# Substitutions in a nanobody directed at a helix-turn-helix protein

The target is a helix-turn-helix protein from Microbacteriaceae.

Target sequence: MPRTERALPVDGAPDPWPDVPSEDRLTEIARQFVLRLRDEIGDRSVRSVAAEAGLNHMTVLNVLAGRAWPDLATIGRLELALNADLYTSHSVRDN

Starting nanobody, numbered sequentially along the chain: QVQLVESGGGLVQAGGSLRLSCAASGRTEDLFQMGWFRRAPGKEREFVATIEVFSTNTLYTDSVKGRFTISRDHAKNTVSLQMNSLRPEDTAVYYCAAMDLTSENGDFKNADYWGQGTRVTVSA

Here is the predicted structure of the unmutated complex.
Amino acid sequence: MPRTERALPVDGAPDPWPDVPSEDRLTEIARQFVLRLRDEIGDRSVRSVAAEAGLNHMTVLNVLAGRAWPDLATIGRLELALNADLYTSHSVRDN
Amino acid sequence: QVQLVESGGGLVQAGGSLRLSCAASGRTEDLFQMGWFRRAPGKEREFVATIEVFSTNTLYTDSVKGRFTISRDHAKNTVSLQMNSLRPEDTAVYYCAAMDLTSENGDFKNADYWGQGTRVTVSA
Repeated sequence: MPRTERALPVDGAPDPWPDVPSEDRLTEIARQFVLRLRDEIGDRSVRSVAAEAGLNHMTVLNVLAGRAWPDLATIGRLELALNADLYTSHSVRDN
Repeated sequence: QVQLVESGGGLVQAGGSLRLSCAASGRTEDLFQMGWFRRAPGKEREFVATIEVFSTNTLYTDSVKGRFTISRDHAKNTVSLQMNSLRPEDTAVYYCAAMDLTSENGDFKNADYWGQGTRVTVSA
């Protein structure tokens, strides 16, 4: 069976990423994660946050830039390092 | 595929101020760090200041801390360097630099993109 292509988060949102909401609900989950991640990083360097999380610096940058979907392990490492809820519950319920 | 264009250089007396600006154009969506270097006559290019795109982190060389402020306007893809309390030792050509996510370079000293530079002269 052909493999289903999945667009990157940045491709599913209007420019500039991540500032403008997307009408695509899956993209919005990623965009909100990135907004929370950016807010929790604050004035710290991304390199130092990645090191504390045990992640490659480029891995975190690609997530922030919307050029990668973070996997569960990446989400967990960032939440533990920042002591913060980044992937919190989202309303997927209609209306 | 990023072009950087500096502006705001000139001649100023010691104690004065200048504001440098750097406009990025082209494929700017992958930039993750921008900043300024300078080269004084007869010296190697040296780091001045940098700002991250995806955080509010800034870093300055010691000799400019408290006098220079880097800021970024995401909507305009510009980075600015406000230079106050200028000294003759600040005389240099100032270069805008940027790092790209798609590059193999990991060190801002070897930035992926460079402007042509803007001259700052601080007279005694």

All structures and binding outcomes here are computed predictions, not measurements.

## N57S and L101V

In the binder's CDR2, N57 hydrogen-bonds to the target's D43 backbone and rests against R44 and S45. L101 in CDR3 contacts target L61. The model predicts essentially unaltered binding, so the starting design remains the parent sequence.

S57 keeps only target S45, while V101 adds target A65 and R67 and binder T102 reaches R67. Losses and gains may cancel.

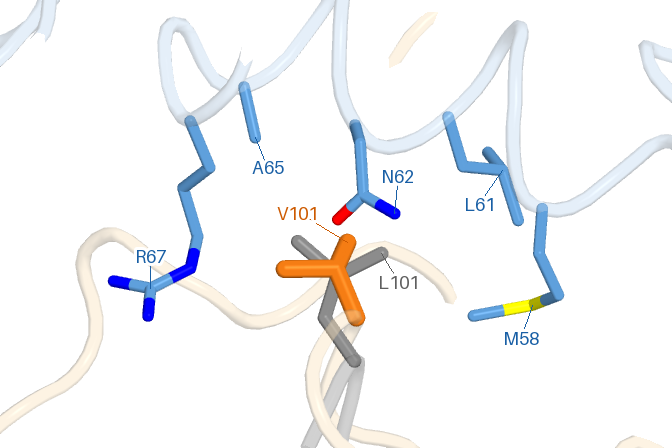
L101V, with the old side chain gray, the new one orange, and target M58, L61, N62, A65 and R67 blue. Here and below, any dashes link polar atoms that lie close in one sampled model; the text goes by what most predictions agree on, which may be fewer bonds.

## D30F and S55K

D30 in CDR1 forms a salt bridge with target R67, and S55 in CDR2 hydrogen-bonds to the target's R44 backbone. This mutant is expected to bind far more weakly than the parent sequence and is set aside.

No reliable pose emerges. Removing an acid and adding a base near target arginines may be electrostatically unfavorable.

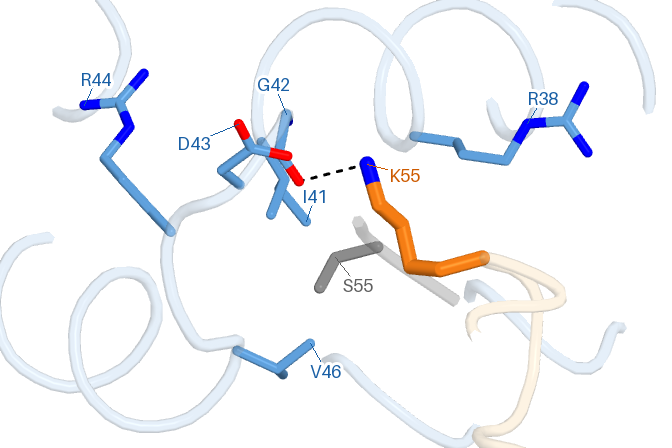
S55K beside target R38, G42, D43 and R44.

## T102D and G106E

In CDR3, T102 has no consistent partner, and the G106 backbone hydrogen-bonds to target R47. Predicted affinity improves, and both substitutions enter the parent sequence.

D102 forms a salt bridge with target R67, and E106 forms one with target R47. Binder L101 also reaches R67. Charge pairing probably helps, though neither substitution is tested alone.

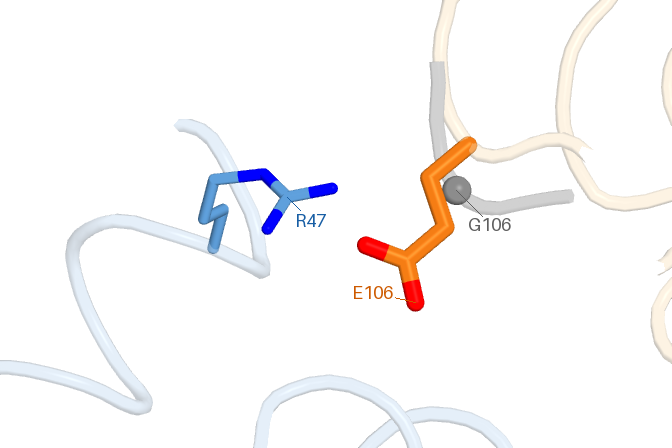
G106E beside target R47.

## F54I and L101Y

F54 in CDR2 lies against target L64 and A65, and binder L101 against target L61 and R67. The computed result is a large loss of binding, so the parent sequence stands.

The mutant cannot be placed with confidence. Isoleucine may cover this nonpolar helical surface less well than a flat ring, or tyrosine may crowd it.

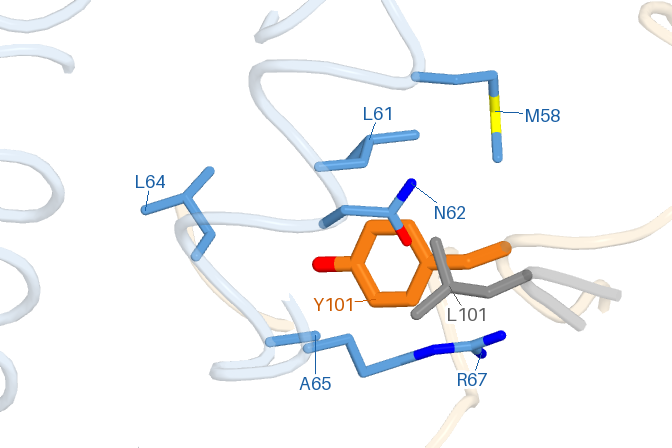
L101Y, overlaid on the parent pose, near target M58, L61, A65 and R67.

## S55N and N57D

Binder S55 and N57 hydrogen-bond to the target backbone at R44 and D43, respectively. In brief, the prediction is far worse, and neither substitution is kept.

The binding geometry is uncertain. Aspartate lacks asparagine's donor group and could repel target D43, while position 55 may have little room to spare.

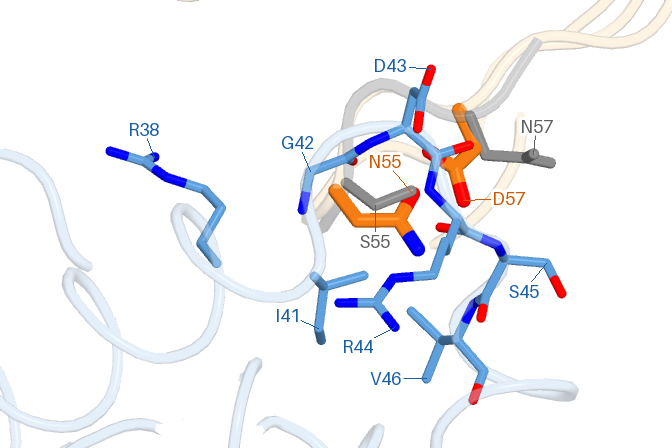
S55N and N57D, overlaid on the parent pose, near target G42, D43, R44 and S45.

## F32Y

F32 in CDR1 rests on target L61. With tyrosine here, engagement is predicted to be enhanced, and Y32 joins the parent sequence.

The ring still meets L61, while binder E106 gains a hydrogen bond to target H57 and contact with target M58. The added hydroxyl has no evident partner, so its benefit may be indirect.

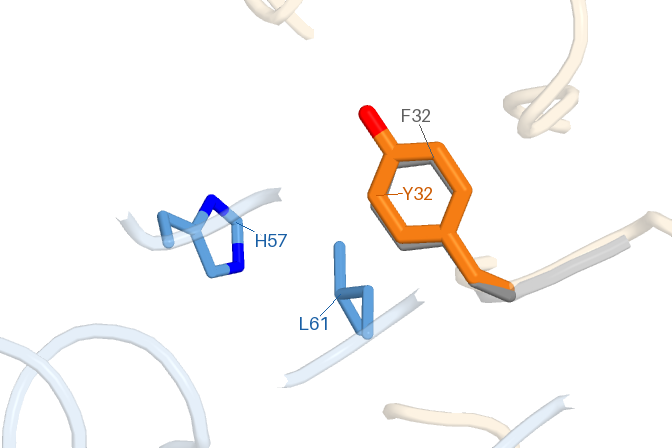
F32Y beside target H57 and L61.

## E29S and D30S

In CDR1, E29 makes no lasting contact, while D30 pairs with target R67. The model reports improved binding, and both serines are carried forward.

S29 only grazes target A65, and S30 brushes R67. The salt bridge disappears, as does the hydrogen bond from binder E106 to target H57. These contacts do not explain the gain.

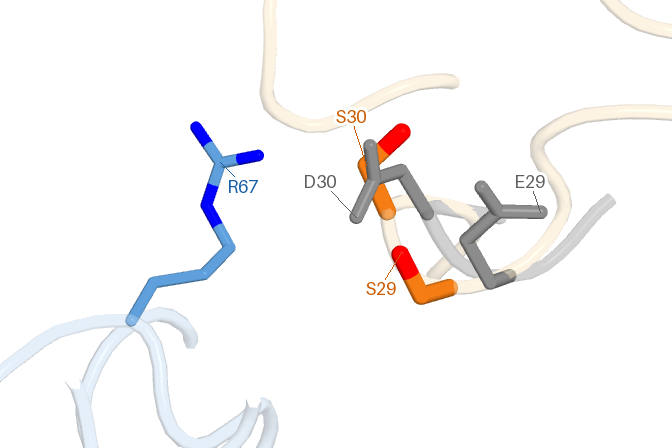
E29S and D30S near target R67.

## L101V and D102T

Binder L101 contacts target L61 and R67, and D102 forms a salt bridge with that arginine. Binding is expected to be stronger, and this mutant becomes the parent sequence.

V101 sits against target M58, L61 and N62, and T102 against R67. Framework H74 gains a hydrogen bond to target D19, and binder E106 recovers its bond to target H57. A closer fit to the helix may outweigh the lost charge pair.

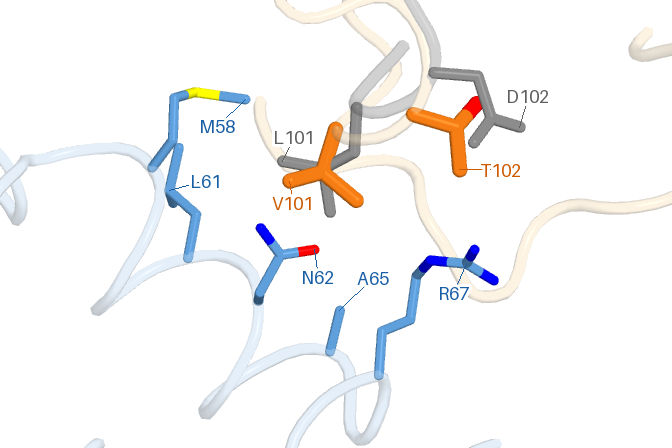
L101V and D102T beside target M58, L61, N62 and R67.

## E52V and V101Y

E52 in CDR2 touches target S45 and hydrogen-bonds to the V46 backbone. Binder V101 meets target M58, L61 and N62. The calculation gives a large loss relative to the parent sequence, which is retained.

No dependable pose is found. Valine cannot supply the hydrogen bond of E52, and tyrosine may again be too bulky at position 101.

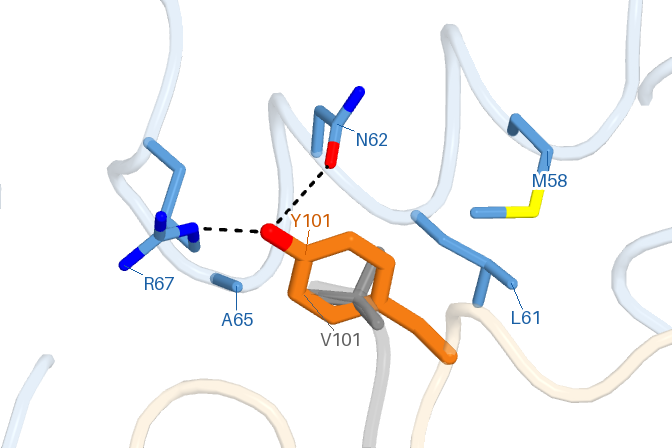
V101Y near target M58, L61 and N62.

## F54E and N57Q

Binder F54 covers target L64 and A65, while binder N57 engages the target loop from D43 to S45. The predicted verdict is much worse, and the pair is dropped.

The model settles on no clear arrangement. A charge on a nonpolar patch is probably costly, and the longer amide may overshoot its backbone partner.

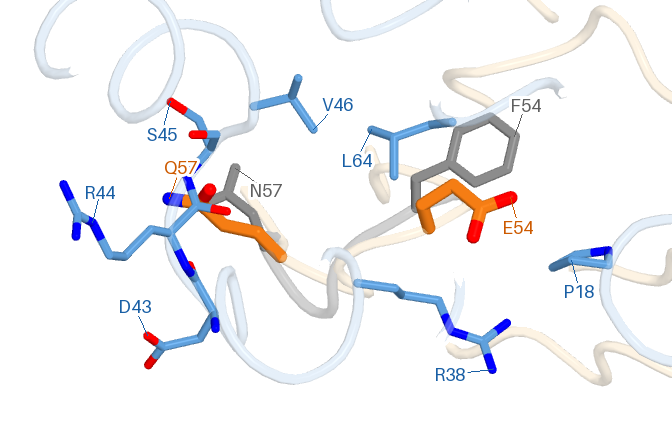
F54E and N57Q, overlaid on the parent pose, near target D43, R44, S45 and L64.

## S29F and N57E

Binder S29 skims target V10 and A65, and binder N57 bonds to the target's D43 backbone. Engagement is predicted to be severely impaired, leaving the parent sequence unchanged.

The pose shifts: F29 finds no stable partner, and E57 retains only target S45. Binder S30 and L31 gain contacts, but Y32 and E52 lose theirs. An acid near target D43 may contribute to the displacement.

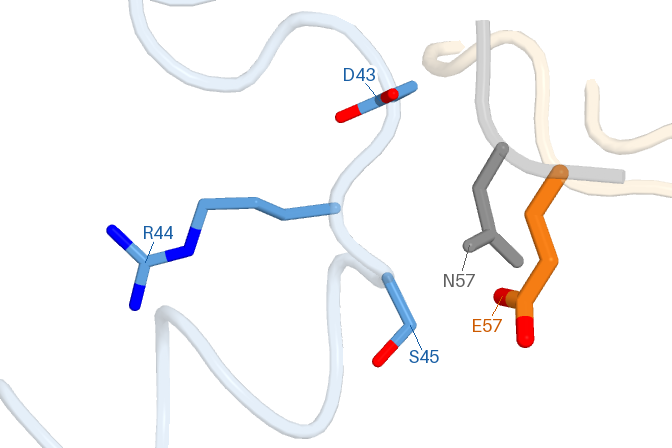
N57E beside target D43, R44 and S45.

## S30L and Y32V

Binder S30 lightly touches target R67, and Y32 lies on target L61. Modelled binding falls sharply, and neither change is adopted.

L30 rests against R67 and V32 still reaches L61. However, binder V101 and E106 both lose target M58, and E106 loses its bond to target H57. The tyrosine may help position CDR3, although L30 could share responsibility.

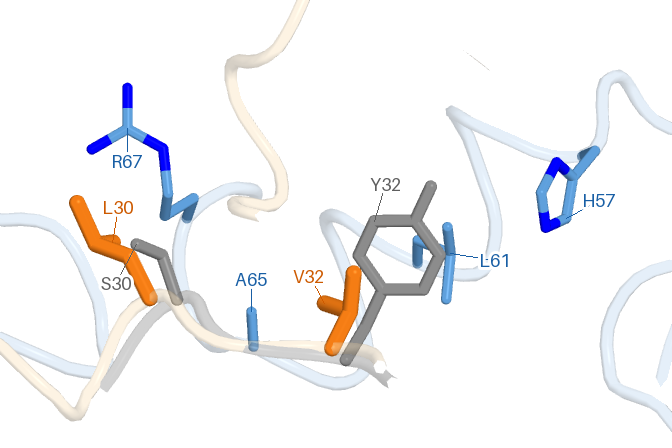
S30L and Y32V near target H57, L61, A65 and R67.

## E106Y

Binder E106 pairs with target R47, hydrogen-bonds to target H57 and contacts both H57 and M58. The mutant is expected to bind more weakly, so glutamate stays.

Y106 keeps only M58, and binder V101 loses target N62. This single substitution suggests that ring packing cannot replace the carboxylate's polar interactions.

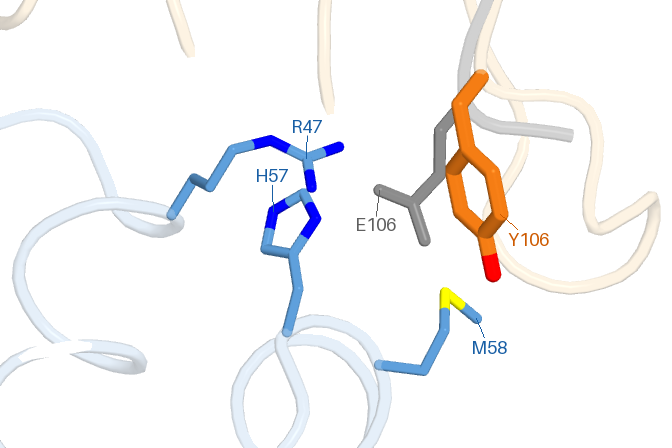
E106Y beside target R47, H57 and M58.

## V53W

V53 in CDR2 has no persistent contact with the target. Predicted affinity declines from that of the parent sequence, and valine is retained.

W53 also lacks a partner, so contacts offer no explanation. Its bulk might disturb the neighboring binder residues E52 and F54.

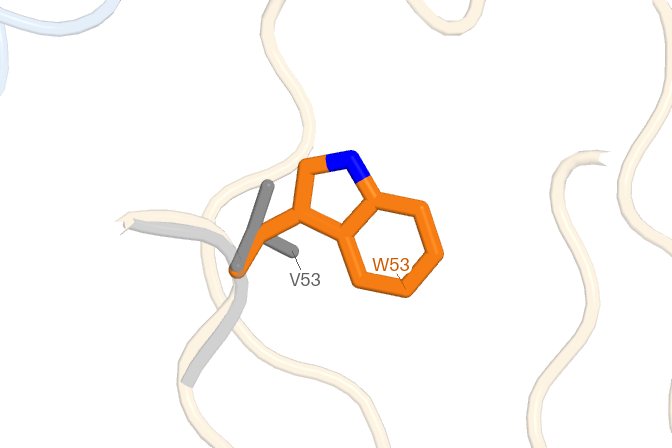
V53W, with no target residue near enough to be drawn.

## Y32H and N57S

Binder Y32 contacts target L61, and binder N57 lies along target D43, R44 and S45. The computed result is a loss of binding, so the parent sequence holds.

H32 keeps L61, while S57 keeps only S45. Binder V101 trades target M58 and N62 for A65, and E106 loses its bond to target H57. A new bond from binder H74 to the target's W17 backbone apparently does not compensate.

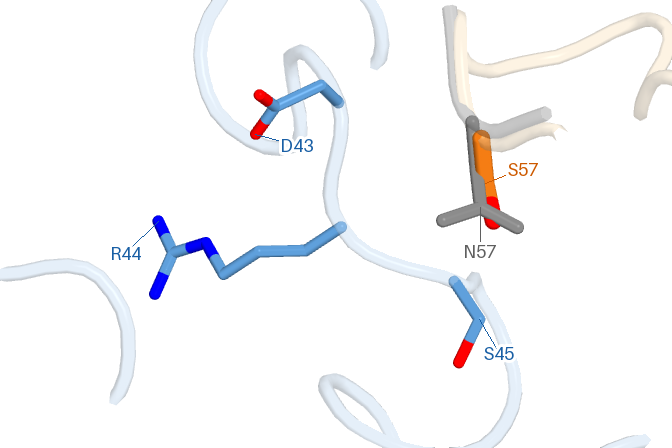
N57S beside target D43, R44 and S45.

## S30T and N57G

Binder S30 grazes target R67, while the amide of binder N57 bonds to the target's D43 backbone. The prediction is, in short, far worse, and the mutant is not kept.

T30 contacts R67 more fully, but G57 merely brushes target G42, D43 and R44. Loss of the amide and added loop flexibility are plausible causes, though an effect of T30 cannot be excluded.

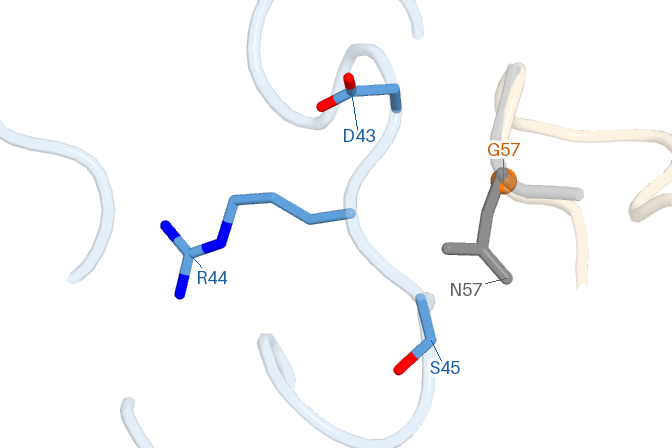
N57G beside target D43, R44 and S45.

## What the target favors

The best design carries E29S, D30S, F32Y, L101V and G106E, with position 102 back at threonine. It is predicted to bind far better than the starting nanobody, and its interface is modelled with confidence.

Final sequence: QVQLVESGGGLVQAGGSLRLSCAASGRTSSLYQMGWFRRAPGKEREFVATIEVFSTNTLYTDSVKGRFTISRDHAKNTVSLQMNSLRPEDTAVYYCAAMDVTSENEDFKNADYWGQGTRVTVSA

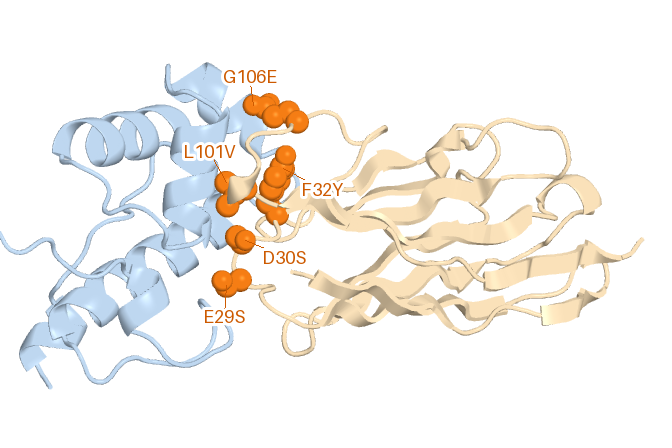
The final complex, with the target pale blue, the binder pale orange and side chains that differ from the start as orange spheres.

The predictions favor a polar CDR2 in which E52, S55, T56 and N57 hydrogen-bond to the target backbone between G42 and V46. No mutant replacing binder N57 improves, although each carries a second change. Framework H74 adds hydrogen bonds to target D19 and R38.

Against the target's helical surface from M58 to A65, the preferred binder residues are tyrosine at 32, phenylalanine at 54 and a compact valine at 101. Glutamate at binder position 106 suits target R47 and H57. Target R67, by contrast, appears to need no salt bridge, and small neutral residues serve at binder positions 29, 30 and 102.

The predictions disfavor tryptophan at binder position 53 and tyrosine at 106. Less directly, paired substitutions argue against tyrosine at 101, larger residues at 55, replacing N57, and giving up the aromatic ring at 32 or 54.